The target is a thioredoxin from Flavobacteriaceae.

Target sequence: MYQKLLILIIFFSSTCLGFSQEKSTDELTELVEWVYNVDEGIKLGEKADKDVIIYFGMKKCVPCRFIKKYAFVTEEFKEYSKKFVMVKIYDDLDKENTENQEYVKKYREIYGIESVPTMVLLKRNGEQDSFFTYVRKPDDLINQIEEYYN

Starting minibinder sequence: MRIIRKIREFLRVLRERGYLDAYRELERALREAERMERRIRGRNRREERRRIRRMLNRALERVIRRYPRAIDLFIAL

Here is the predicted structure of the unmutated complex.
């Protein structure tokens, strides 16, 4: 009983504090070496014999802020991510940034992306997967990706 | 499978917090996944596990999309 109550209290506190921390999280610097063009990322993957991960994210996306805070800003995930060519498609929700809005729309249609955050995994053997990512802890993202390899 | 364990835990929370429609939808997907896992045969194990994972991931995505207030409950797990 006490542990369930503590979990609920932490959860509610995290939700309220999450809005405050979300603004702070926006200022953090991601350590992942991102490629911002899908075709370029695929070519780099072919050249380096690496699988490609395409991350679809969005501004004002709570789960996206958790992925940034607990993975993308960390040395642990930076080192892990070197196994891949990491491509980022980020909807900045700026209607006046028409080039980016068209780019996001194009690739969401190509890969059938219905919600964010979603990762598309393009393997060297031609296999393709996509998954809605559910990250809370640093290892969660790594573990989720690894499930598609075993 | 890790996603199966995570979904079982989420189901308990959904039931406790009264998200009964979300609970029923996700429970149905989990039961189907468990049936599929029991039928997995040797050489196709990796492909079948991937198919199960995709089905469960899609079911989870739909529940979170339809019941946005439940997303914080899932992330907290």
């Amino acid at each position: 009983m006490y542990q369930k109550l503590l979990i609920l209290i932490i959860f509610f506190s995290s939700t309220c504090l999450g809005f405050s921390q979300e603004k702070s999280t926006d200022e953090l610097t991601e350590l992942v070496e991102w490629v911002y063009n899908v075709d370029e990322g695929i070519k780099l993957g072919e050249k380096a014999d690496k699988d490609v991960i395409i991350y679809f994210g969005m501004k004002k996306c709570v789960p996206c802020r958790f992925i940034k805070k607990y993975a993308f800003v960390t040395e642990e995930f930076k080192e892990y991510s070197k196994k891949f060519v990491m491509v980022k498609i980020y909807d900045d929700l700026d209607k006046e940034n028409t080039e980016n809005q068209e780019y996001v729309k194009k690739y969401r249609e190509i890969y059938g992306i219905e919600s964010v955050p979603t990762m598309v995994l393009l393997k060297r053997n031609g296999e393709q997967d996509s998954f809605f990512t559910y990250v809370r802890k640093p290892d969660d993202l790594i573990n989720q990706i690894e499930e598609y390899y075993n | 499978m890790r996603i199966i364990r995570k979904i079982r835990e989420f189901l308990r929370v959904l039931r406790e917090r009264g998200y009964l429609d979300a609970y029923r939808e996700l429970e149905r997907a989990l039961r189907e996944a468990e049936r599929m896992e029991r039928r997995i045969r040797g050489r196709n194990r990796r492909e079948e596990r991937r198919r199960i994972r995709r089905m469960l991931n899609r079911a989870l995505e739909r529940v979170i999309r339809r019941y946005p207030r439940a997303i914080d409950l899932f992330i907290a797990l």

All structures and effects on binding described here were computed, and none was measured in a laboratory.

The first variant, I3→R/E61→K/F74→L, underperformed the starting design in silico. In the starting binder, I3 on helix 1 grazed target Y134 and E147, E61 on helix 3 hydrogen-bonded to target S115 and lay against F132, and F74 on helix 4 rested on Y134. The variant had no reliable placement, so the loss could not be traced to one mutation.

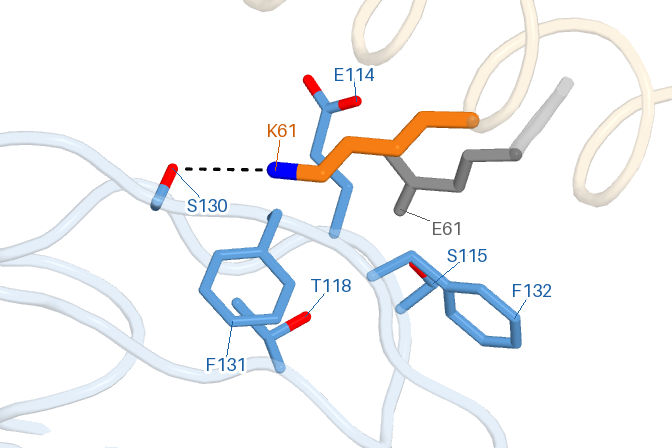
E61→K near target E114, S115 and F132, with the old side chain in gray, the new one in orange and target residues in blue. Only one of the repeated predictions is pictured each time, with dashes for its possible hydrogen bonds; the description keeps to bonds found in a majority of the models.

F74→W/I75→M left predicted binding about level, and the starting design was retained. Tryptophan lay against target Y134 as phenylalanine had. On the same helix, M75 kept isoleucine's contact with target F66, left P63 and reached Y134 and R136, hydrogen-bonding to the latter through the backbone. Binder I64 shifted from target F132 to Y134, so gains and losses may have cancelled.

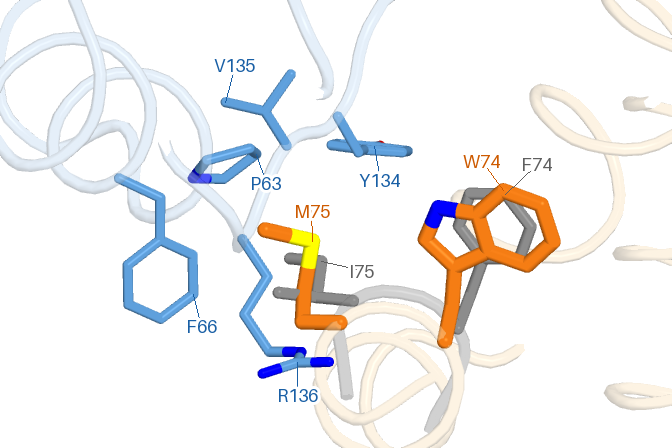
F74→W and I75→M beside target P63, F66, Y134 and R136.

With E61→R/F74→T, the modelled interface deteriorated and no dependable pose emerged. Arginine might have been expected to suit nearby target E114, but any such benefit was not evident. Threonine also removed the ring that had met target Y134, and either change could have been responsible.

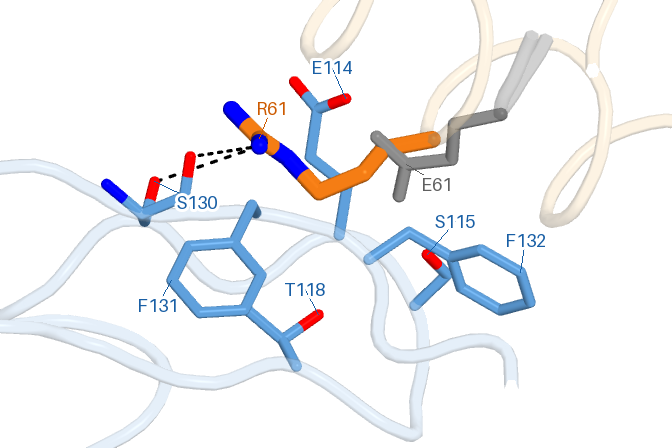
E61→R near target E114, S115 and F132.

R17→L/N57→V was a poorer predicted binder, with no settled position on the target. R17, on helix 1, had made no lasting contact. N57, on helix 3, had nestled against target F131 and F132 and hydrogen-bonded to the F132 backbone. Valine's side chain cannot form such a bond, which made it the likelier cause.

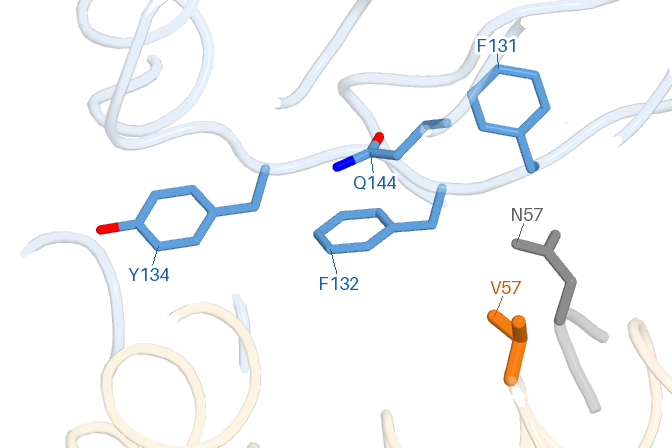
N57→V beside target F131 and F132.

F74→Y/A76→R also underperformed in silico. It added a hydroxyl to the ring facing target Y134 and a long, charged side chain at a helix 4 position with no regular target contact. The complex was too uncertain for contacts to explain the result.

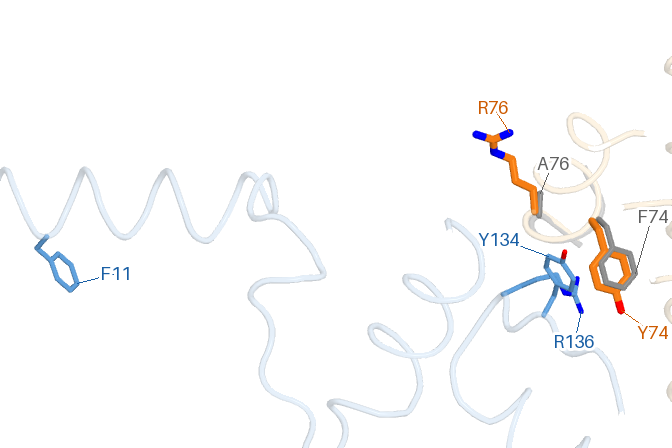
F74→Y and A76→R near target Y134 and R136.

The modelled interface deteriorated with R50→E/R53→F/D72→E, which could not be placed with confidence. On helix 3, R50 had formed salt bridges with target E127 and D129, and R53 with target E147, whereas D72 on helix 4 had no stable partner. Setting glutamate against an acidic patch while removing another salt bridge was plausibly costly.

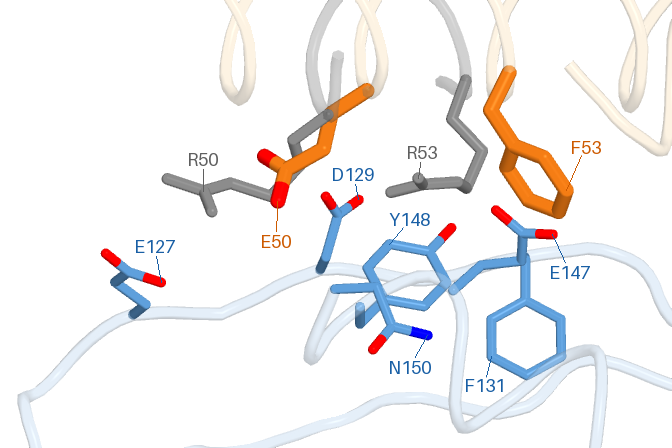
R50→E and R53→F near target E127, D129, E147 and Y148.

I3→L/E61→K/D72→N gave a poorer predicted binder, again without a trustworthy pose. The mutations at 3 and 72 were conservative and affected residues that had little or no target contact. Suspicion therefore fell on lysine replacing the hydrogen-bond partner of target S115, although this was not tested alone.

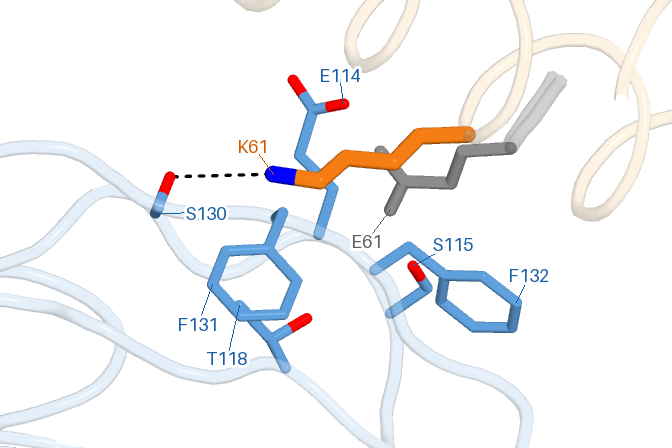
E61→K beside target S115 and its neighbours E114 and F132.

R2→F/I75→M outperformed the starting design in silico by a wide margin and became the best design so far. On helix 1, R2 had touched target N143 and formed a salt bridge with E147. F2 instead settled against target Y134, V135, D140, N143 and Q144, with a backbone hydrogen bond to E147. M75 preserved the packing against target P63 and F66 and added a backbone hydrogen bond to R136. The ring's broad contact probably outweighed the lost salt bridges to E147 from both R2 and R53, though methionine may have shared the credit.

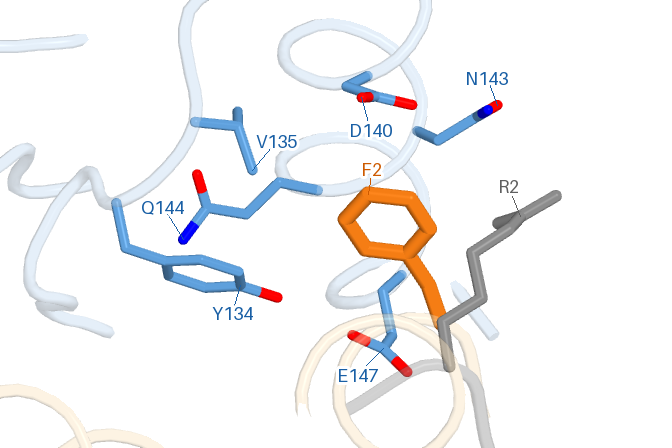
R2→F among target Y134, V135, D140, N143, Q144 and E147.

Made on this new background, E61→R/I64→F was a much poorer predicted binder and had no convincing pose. Both original helix 3 residues had leaned on target F132, and E61 had also bonded to S115. Larger side chains at both sites may have crowded that surface.

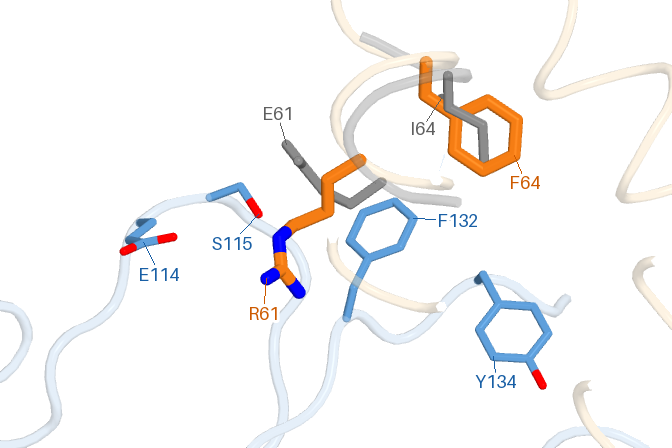
E61→R and I64→F, overlaid on the earlier design's pose, near target E114, S115, F132 and Y134.

The modelled interface improved with R53→L/D72→E, and both mutations were carried forward. Leucine gave up arginine's hydrogen bond to the target E147 backbone but still packed against E147 and Y148. With the salt bridge already gone, a compact nonpolar residue may have served this spot better. E72, like D72, had no consistent contact, while binder M75 gained one with target Y134.

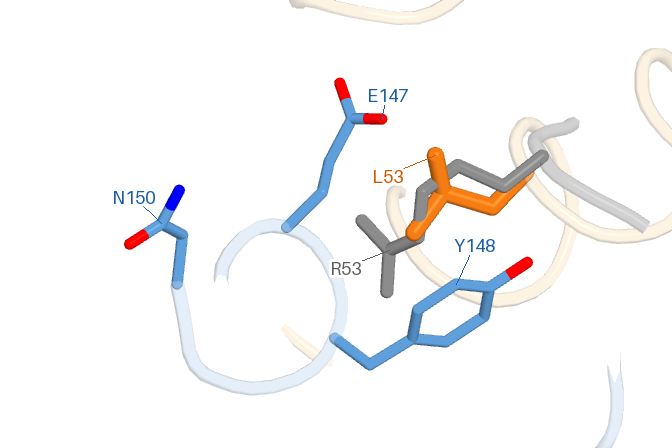
R53→L beside target E147, Y148 and N150.

I3→L/E61→R/F74→Y underperformed the best design so far in silico. L3 kept the backbone hydrogen bond to target E147 but not isoleucine's packing there, and Y74 touched target F132 as well as Y134. R61 stayed against F132 but lacked the hydrogen bond to target S115. That loss may have mattered, as may the broken salt bridge between binder K6 and target D140.

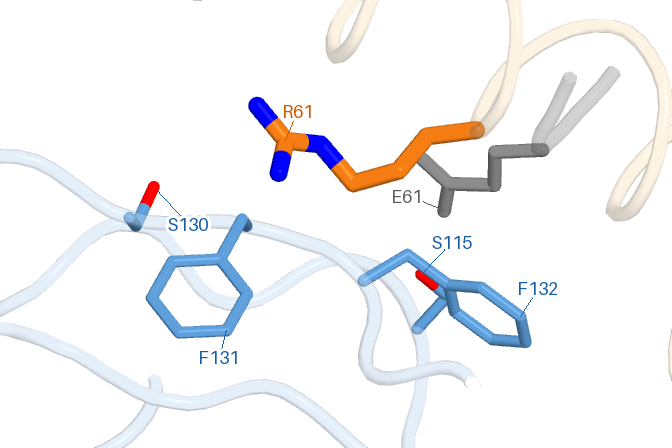
E61→R beside target S115, F131 and F132.

Under R46→T/L53→F, the modelled interface deteriorated sharply. R46, on helix 3, had formed a salt bridge with target E127, whereas threonine merely brushed N150. F53 kept contact with target E147 but traded Y148 for F131 and Q144, and binder R50 lost its salt bridge to target D129. Weaker charge pairing, an ill-fitting ring or both could have accounted for the drop.

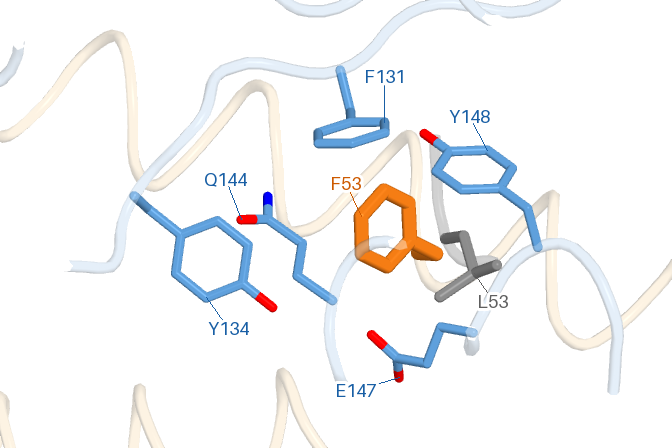
L53→F among target F131, Q144, E147 and Y148.

M1→R/L60→Y was a poorer predicted binder. The N-terminal residue only skimmed target E147 in either form. On helix 3, tyrosine extended leucine's contact with target Y134 to include F132. However, binder I71 lost target P63 and M75 lost Y134, suggesting that the larger ring disturbed the packing of helix 4.

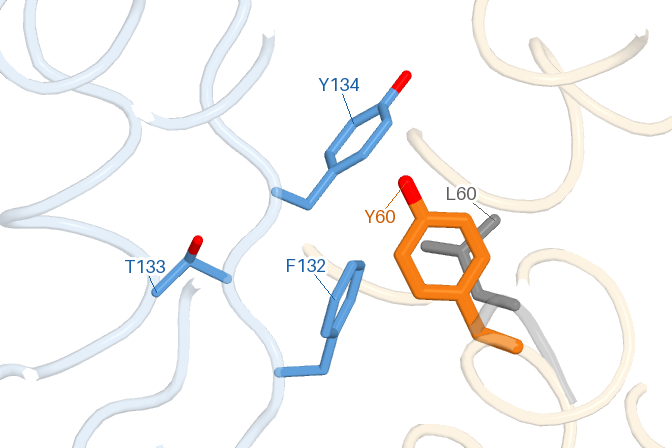
L60→Y beside target F132, T133 and Y134.

F2→N/I71→M underperformed heavily in silico. N2 held the backbone hydrogen bond to target E147 but surrendered all of the ring's packing against V135, D140, N143 and Q144. On helix 4, M71 touched target P63 just as isoleucine had, though binder M75 lost its contacts with target Y134 and R136. The missing ring seemed the main cause, consistent with the earlier gain when F2 arrived.

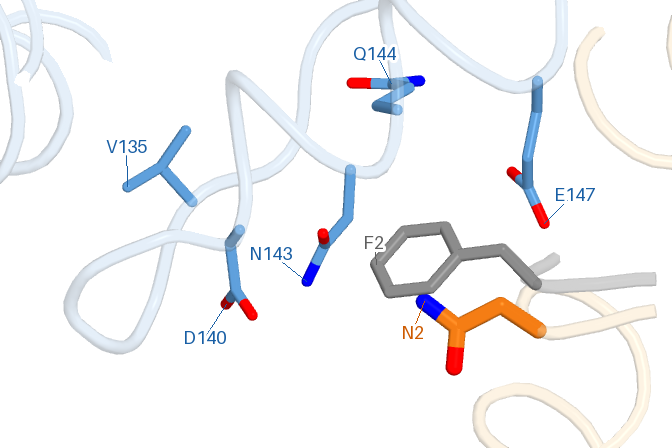
F2→N among target V135, D140, N143, Q144 and E147.

I3→N/N57→W/E61→W made a far poorer predicted binder, for which no credible arrangement was found. Asparagine replaced a nonpolar contact with target E147, and tryptophans replaced the polar residues bonded to target S115 and the F132 backbone. So much bulk may have kept helix 3 from lying against the target's strand.

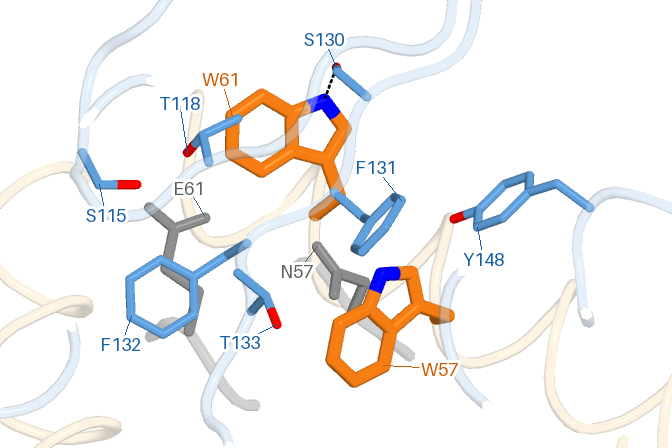
N57→W and E61→W near target S115, F131, F132 and Y148.

With I3→M/E61→N/F74→Y, the modelled interface improved, and all three mutations were kept. M3 maintained the backbone hydrogen bond to target E147, and Y74 stayed on target Y134. N61 gave up packing against target F132 but preserved the hydrogen bond to S115, without carrying a negative charge near E114. The losing I3→L/E61→R/F74→Y variant also had tyrosine, so the difference lay at position 3 or 61, and the S115 bond pointed to 61.

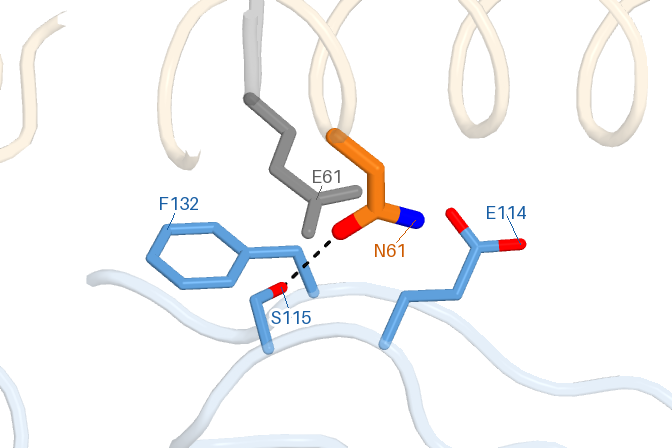
E61→N beside target E114, S115 and F132.

This variant was the best overall. It carried R2→F/I3→M/R53→L/E61→N/D72→E/F74→Y/I75→M, had a confidently modelled interface and far outperformed the starting design in silico.

Final sequence: MFMIRKIREFLRVLRERGYLDAYRELERALREAERMERRIRGRNRREERRRILRMLNRALNRVIRRYPRAIELYMAL

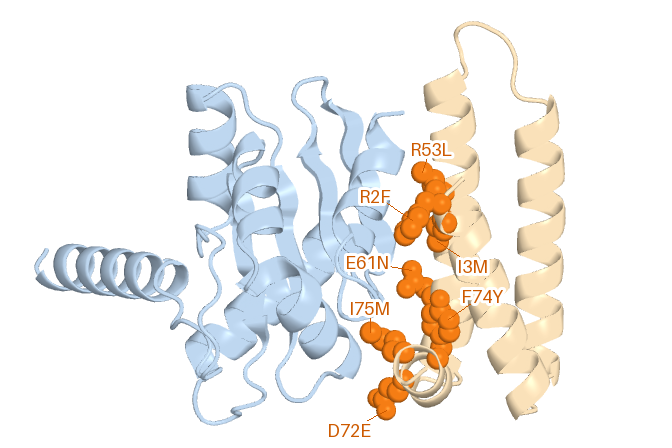
The final complex, with the target in pale blue, the binder in pale orange and side chains that differ from the start as orange spheres.

Against this target, the predictions favored an aromatic ring at binder position 2, lying on the target helix at D140, N143 and Q144. They favored leucine at 53 against target E147 and Y148, and modestly sized polar residues at 57 and 61 to hydrogen-bond with the target F132 backbone and S115. Binder L60, I64, I71 and an aromatic residue at 74 covered target F132 and Y134, while M75 met P63 and F66. Positive residues complemented the target's acids, with binder R50 at E127 and D129, K6 at D140 and R65 at E114.

The predictions disfavored variants with asparagine at 2, phenylalanine at 53, valine or tryptophan at 57, or lysine, arginine or tryptophan at 61. The same held for aromatic residues at 60 or 64, nonaromatic residues at 74, and loss of arginine at 46 or 50. Every variant combined mutations, so each of these preferences remained an inference.